User: The target is the CRISPR-associated endoribonuclease Cas2 from Archaea, possibly one domain of it, and the binder is a nanobody. Residues are numbered straight along each chain.
Target sequence: MYVIIVYDVNVERVNQVKKFLRRYLTWIQNSVFEGELSEADLEEVKLGLSDIIDGSEDMVVIYRLPSNRSLKKDVLGIDKSCSSEII
Starting binder sequence: QVQLQESGGGLVQPGGSLRLSCAASGSVSDIIGMGWYRQAPGKQREPVAISFPRDIKWYAEPVKGRFTISRDNAQNKVYLQMNSLKPEDTAVYYCWLFTLPGLRESWGQGTQVTVSS
Everything here, structures and effects alike, is computed by modelling the complex and judging its interface; nothing has been measured. The first step is P53V, in CDR2. P53 only grazes the target's I28, Q29 and E34. True or false: the P53V variant would outperform the starting design in binding the target?

Advisor: True, it is predicted to outperform it. V53 itself has only fleeting contact, with the target's Q29, V32 and E34. The clearer changes are in its neighbours: the binder's F52 now reaches L71, R54 lies against E34 and I56 meets Y2, while I32 lets go of V32. Since proline and valine are both nonpolar, the gain probably owes more to how the loop settles than to any new contact at 53. V53 is carried forward.

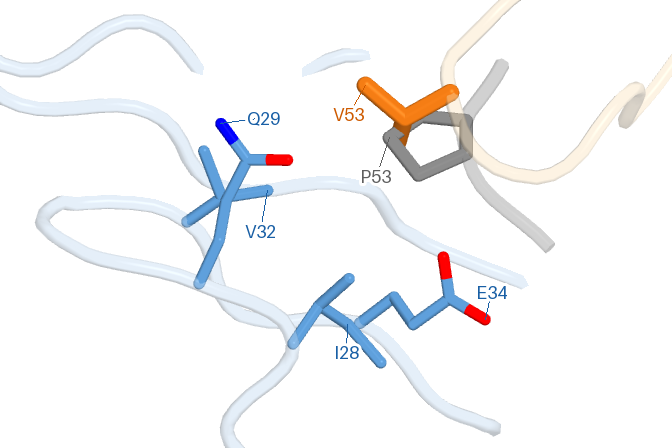
In this close-up of P53V, the old side chain is gray, the new one orange, and the target's I28, Q29, V32 and E34 are blue. Here and below, any dashes link polar atoms that lie close in one sampled model; the discussion ignores those that don't recur across predictions.

User: Next is K57I, also in CDR2, made on the design with V53. K57 has no lasting contact with the target. Which better describes the K57I variant: a stronger binder than the running best, or a weaker one?

Advisor: A stronger binder, according to the prediction. I57 doesn't touch the target steadily either, so its own contacts can't explain the result. Around it, the side chain of W58 gains a hydrogen bond to the backbone of the target's P66, the backbone of G102 hydrogen-bonds to D8, and L103 reaches V61. R54 loses its contact with E34. The substitution may act indirectly through these neighbours, but that is only an inference. The running best now carries V53 and I57.

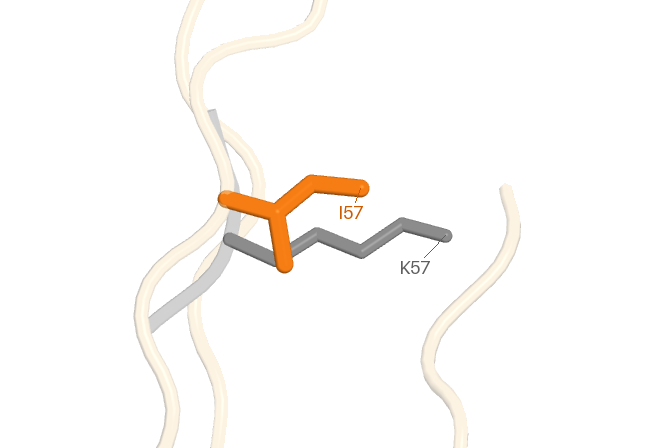
A close-up of K57I, with no target residue close enough to be drawn.

User: The following step is R54N. R54 sits in CDR2 and rests against the target's I28. Will the substitution let the binder engage the target more strongly?

Advisor: No, about as strongly, by the prediction. N54 still lies against I28 and adds a hydrogen bond to E34. That polar contact may make up for the loss of arginine's length and charge. A tie isn't carried forward, so the running best keeps R54.

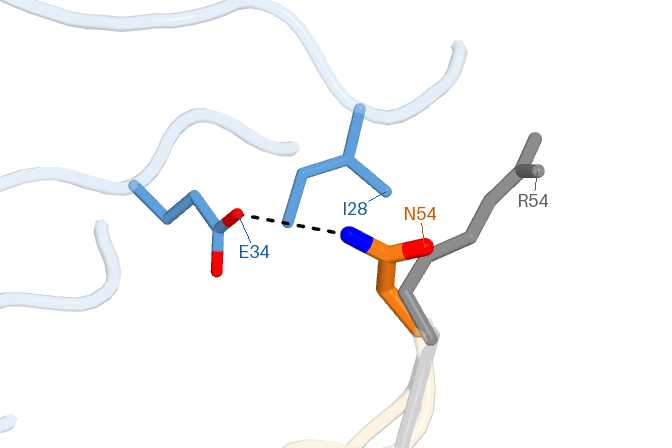
A close-up of R54N with the target's I28 and E34.

User: Now a CDR3 substitution, W96L. W96 lies against the target's Y63. Gain, loss or no change from W96L?

Advisor: Loss, and a large one in the prediction. The model gives L96 no reliable placement, so no contact can be credited to it. Leucine is greasy, but it is smaller than tryptophan and has no aromatic ring to set against the tyrosine, which is the likely reason. W96 stays.

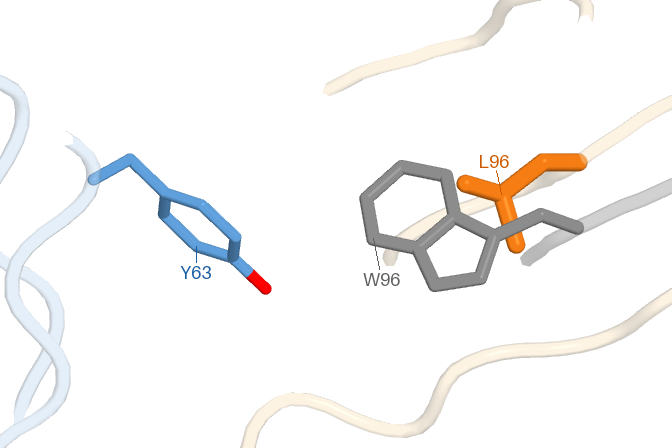
A close-up of W96L with the target's Y63.

User: Back to position 53, with V53T. In the running best, V53 packs against the target's I28. Does this substitution favour or disfavour binding to the target?

Advisor: It is predicted to disfavour binding. T53 makes only passing contact with I28, Q29 and E34. Elsewhere, I56 loses I4, and W58 loses its hydrogen bond to the backbone of P66. Threonine is close to valine in size but carries a hydroxyl, so it probably suits a greasy neighbour such as I28 less well. V53 remains.

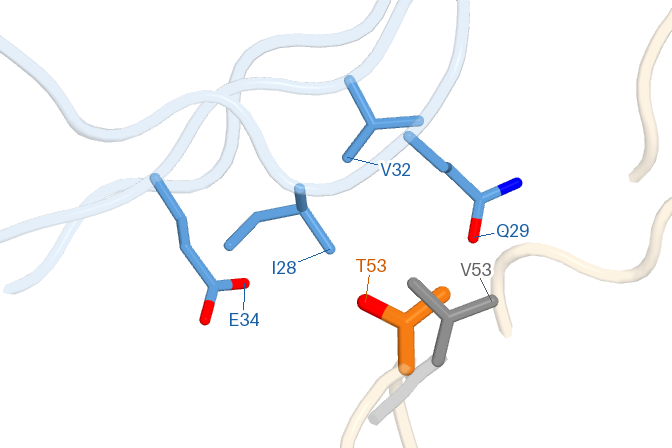
A close-up of V53T with the target's I28, Q29, V32 and E34.

User: Position 54 comes up again, this time as R54Y. R54 still rests on the target's I28. If R54Y went into the binder, would the complex with the target be more or less stable?

Advisor: Less stable, the prediction says. Yet Y54 keeps its contact with I28, and its side chain adds a hydrogen bond to that residue's backbone. The listed contacts therefore don't explain the drop. Lost charge alone is a poor explanation too, because the uncharged R54N ties. The running best keeps R54.

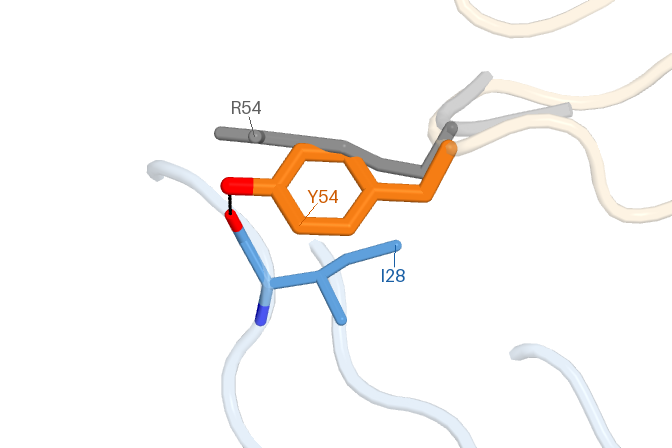
A close-up of R54Y with the target's I28.

User: Step seven is L100A, in CDR3. L100 covers part of the target's V6. True or false: the L100A variant would outperform the running best in binding the target?

Advisor: False, it is predicted to underperform. A100 has no lasting contact with the target, and the backbone hydrogen bond from G102 to D8 disappears as well. Alanine's small side chain probably offers too little greasy surface to replace what leucine gives V6. L100 stays.

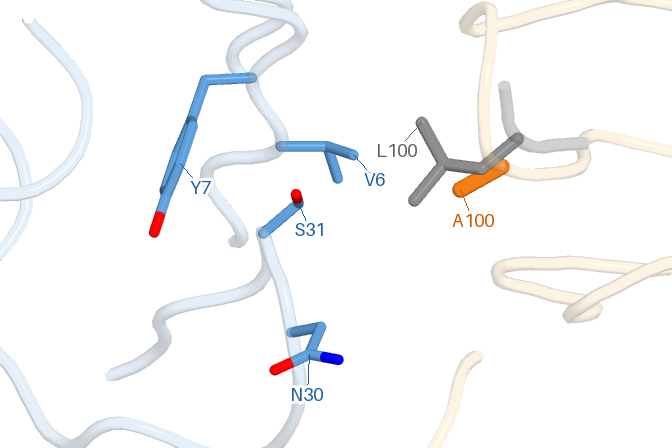
A close-up of L100A with the target's V6, Y7, N30 and S31.

User: Then I50P, at the start of CDR2. I50 is only marginally in contact with the target's L71. Is the I50P variant a stronger binder than the running best, or a weaker one?

Advisor: Neither; it is predicted to bind equivalently. P50 sits more firmly against L71, but that brings no overall advantage. Both side chains are nonpolar, which may be why the exchange is tolerated. The running best keeps I50.

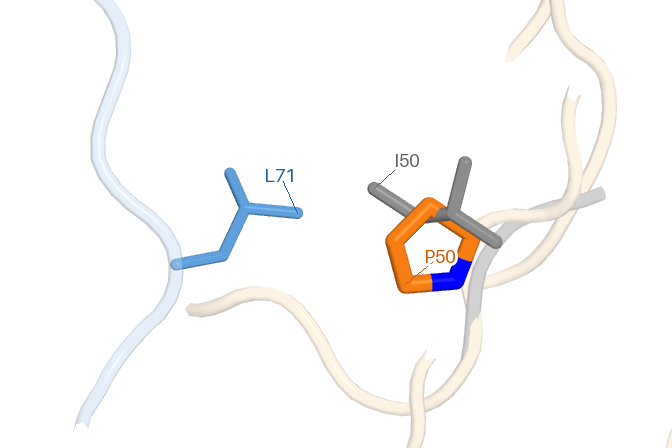
A close-up of I50P with the target's L71.

User: The next substitution is E105W, near the end of CDR3. E105 forms a salt bridge with the target's K73. Will E105W let the binder engage the target more strongly?

Advisor: No, far less strongly in the prediction. W105 does find contacts, lying against M59, K73 and S81. But the salt bridge is gone, F52 loses L65 and L71, and W58 loses its hydrogen bond to the backbone of P66. The likely reason is that tryptophan, though large, can't supply the negative charge that pairs with the lysine. E105 stays.

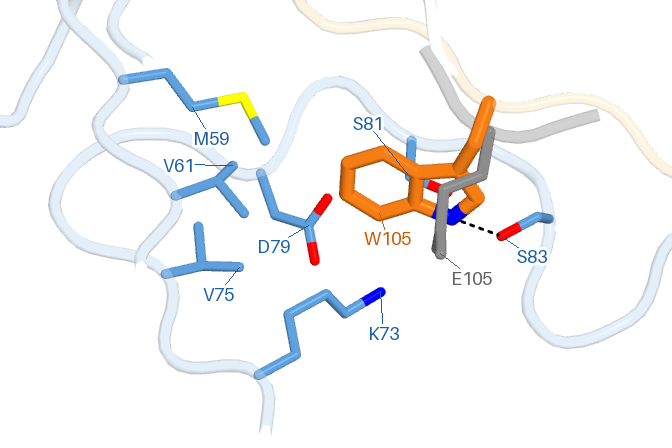
A close-up of E105W with the target's M59, V61, K73, V75, D79, S81 and S83.

User: L103F is also in CDR3. L103 is surrounded by the target's V6, Y7, D8, M59 and V61. Gain, loss or no change?

Advisor: Loss, again predicted to be large. F103 touches the same five residues, and E105 gains a backbone-to-backbone hydrogen bond with C82. Against that, F98 gives up V61, and the G102 backbone loses its hydrogen bond to D8. Phenylalanine is bulkier than leucine, so it may crowd a site that leucine already fills. L103 is kept.

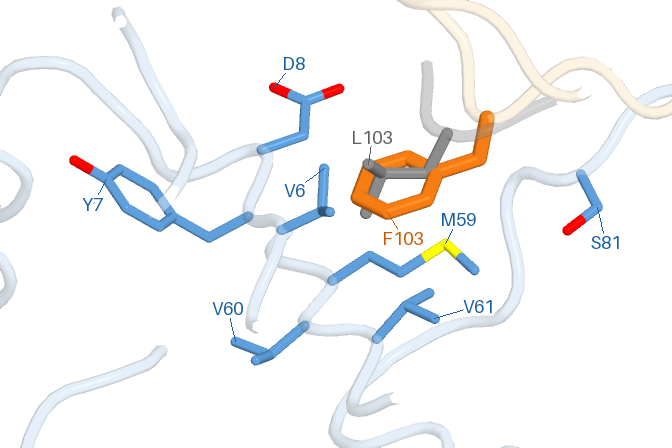
A close-up of L103F with the target's V6, Y7, D8, M59, V60, V61 and S81.

User: Next is F98I. This CDR3 phenylalanine packs against the target's V6, V61 and Y63. Does F98I favour or disfavour binding to the target?

Advisor: The prediction is that it disfavours binding. I98 has only slight contact with Y63, and its hold on V6 and V61 is gone. Isoleucine is nonpolar too, but it is smaller and lacks the ring, so it probably covers less of this patch. F98 stays.

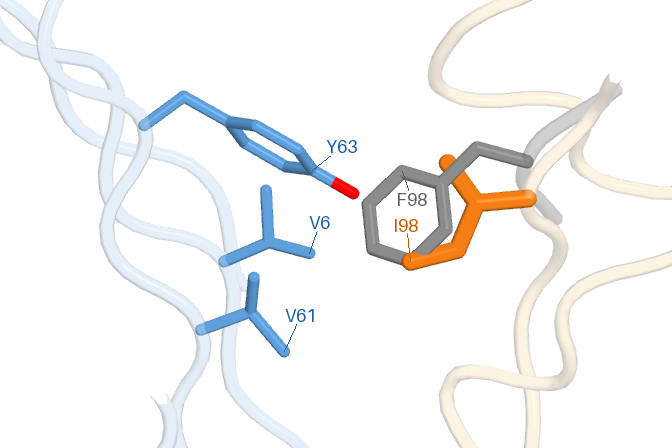
A close-up of F98I with the target's V6, V61 and Y63.

User: Then comes S106V, at the edge of CDR3. S106 makes no steady contact with the target. Would the complex be more or less stable with this substitution?

Advisor: Less stable, as predicted. V106 doesn't contact the target steadily either, and no other contact is seen to change, so the interface offers no explanation. The running best keeps S106.

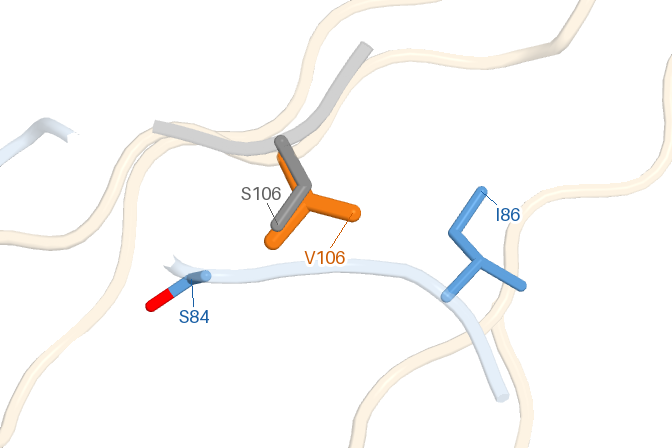
A close-up of S106V with the target's S84 and I86.

User: Position 50 returns as I50N. I50 still only brushes the target's L71. True or false: the I50N variant would outperform the running best in binding the target?

Advisor: False, it is predicted to underperform by a wide margin. N50 actually rests more firmly on L71 than I50 does, so having the contact isn't enough. Asparagine is polar, and that probably suits a greasy leucine poorly; nonpolar proline at the same position ties. I50 stays.

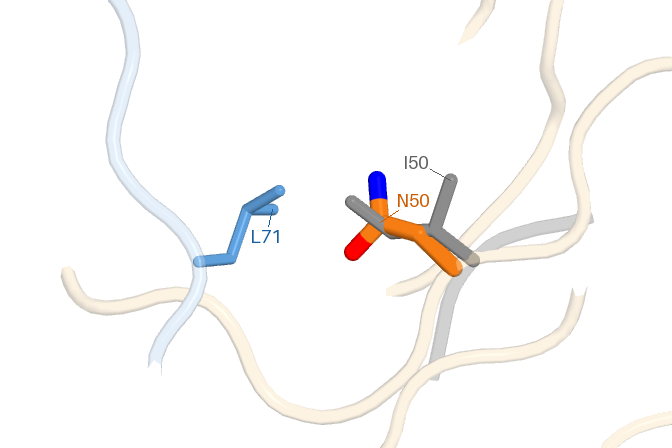
A close-up of I50N with the target's L71.

User: A third substitution at position 53 is V53L. V53 lies against the target's I28. Is this variant a stronger binder than the running best, or a weaker one?

Advisor: A weaker one, by the prediction. L53 lies against V32 instead of I28. R54 also loses I28, and the G102 backbone loses its hydrogen bond to D8. Leucine is as greasy as valine but larger, so its size may be what disturbs this part of CDR2. V53 remains.

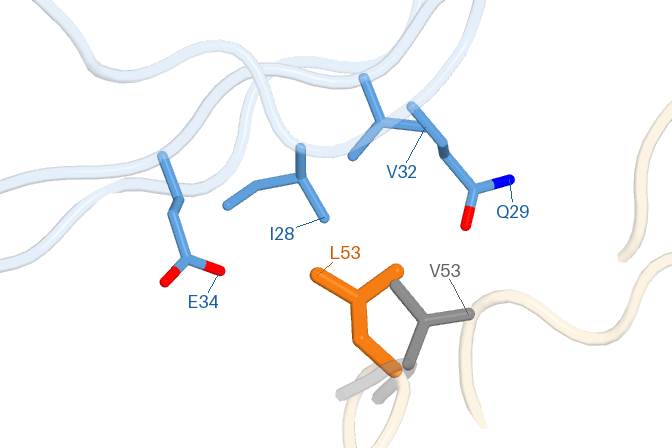
A close-up of V53L with the target's I28, Q29, V32 and E34.

User: W58F is another CDR2 substitution. W58 covers the target's L65, S70 and L71, and its side chain hydrogen-bonds to the backbone of P66. Will W58F let the binder engage the target more strongly?

Advisor: No, about as strongly, according to the prediction. F58 keeps S70 and L71 but loses L65 and the hydrogen bond. F52 also loses L65, and the G102 backbone loses D8. The aromatic surface that remains may be enough to hold the overall level. With a tie, W58 stays in the running best.

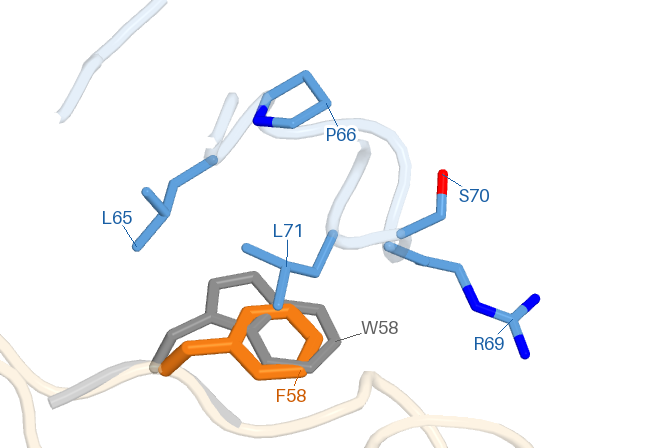
A close-up of W58F with the target's L65, P66, R69, S70 and L71.

User: Now CDR1, with I32T. I32 packs against the target's V6. Gain, loss or no change from I32T?

Advisor: Loss, and a large one as predicted. T32 can't be placed with confidence, so it has no dependable contact. Threonine is smaller and more polar than isoleucine, which probably makes it a poorer partner for V6. I32 is kept.

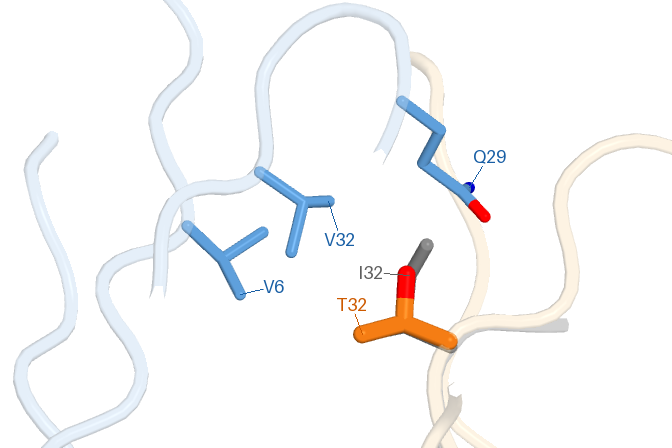
A close-up of I32T with the target's V6, Q29 and V32.

User: The next step is P101K, in CDR3. P101 comes only marginally close to the target's D8. Does P101K favour or disfavour binding to the target?

Advisor: It is predicted to favour binding. K101 itself has no steady contact. Elsewhere, I50 now packs against L71, and E105 adds a hydrogen bond to Y63 and closer packing on K73. There are losses as well: I32 and L100 both let go of V6, and the G102 backbone loses its hydrogen bond to D8. Lysine's positive charge may suit the neighbourhood of the acidic D8, but without a contact that is a tentative inference. K101 is carried forward.

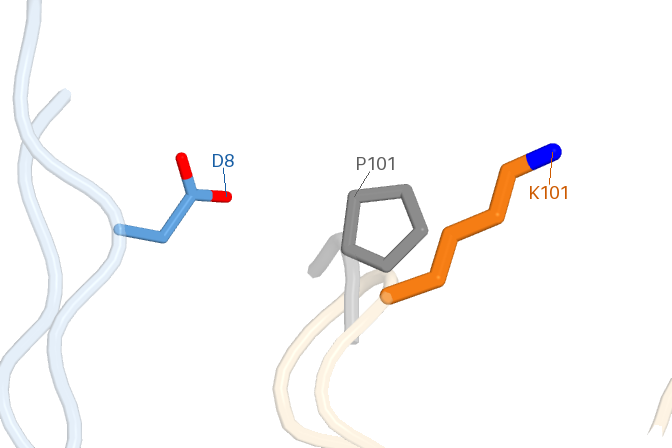
A close-up of P101K with the target's D8.

User: Which design stands at the end, and how does it compare with the start?

Advisor: The best design combines P53V + K57I + P101K, and it is predicted to be a far stronger binder than the start. The model is only moderately confident in its interface.
Final binder sequence: QVQLQESGGGLVQPGGSLRLSCAASGSVSDIIGMGWYRQAPGKQREPVAISFVRDIIWYAEPVKGRFTISRDNAQNKVYLQMNSLKPEDTAVYYCWLFTLKGLRESWGQGTQVTVSS

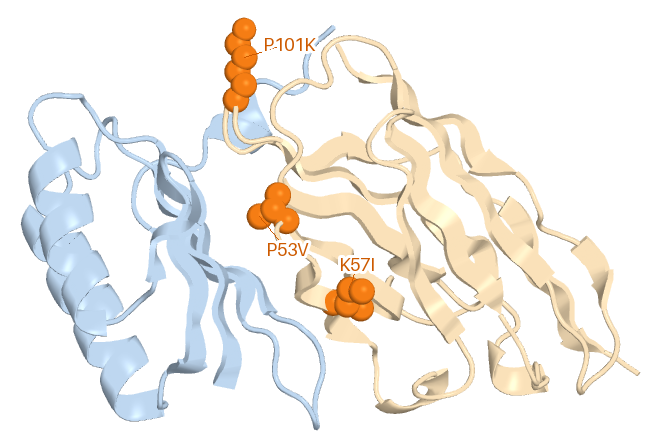
The whole final complex, with the target pale blue, the binder pale orange, and the side chains that differ from the start shown as orange spheres.

User: So what does this target want from a binder?

Advisor: The predictions favour a greasy, partly aromatic CDR3 with an acid at its edge. F98 and L103 cover the patch around V6, V61 and Y63, and W96 also meets Y63. Trimming F98 to isoleucine, swapping W96 for leucine or enlarging L103 to phenylalanine is predicted to hurt, so size matters as well as greasiness. E105 should keep its negative charge opposite K73; tryptophan is the only replacement tried there, and it does far worse.

In CDR2, position 53 favours valine over proline, threonine and leucine: nonpolar, but not too large. Position 50, facing L71, accepts isoleucine or proline but not asparagine. Position 58 accepts tryptophan or phenylalanine, so an aromatic ring looks suitable there. Position 54 tolerates arginine or asparagine, while tyrosine is predicted to be weaker for reasons the contacts don't show.

Some advice is less certain. I32 and L100 are predicted to be better than threonine and alanine, but both were tested before K101 came in, and in the final design neither holds V6 steadily. I57 and K101 help in the predictions without steady contacts of their own, and replacing S106 with valine hurts without a visible cause. A residue that doesn't touch the target can still matter.

What to avoid, then, is a polar side chain against the greasy patches, lost bulk at W96 or F98, added bulk at V53 or L103, and the loss of the acid at 105. A new contact alone is no assurance either: N50, Y54 and W105 all make contacts, yet all are predicted to weaken binding.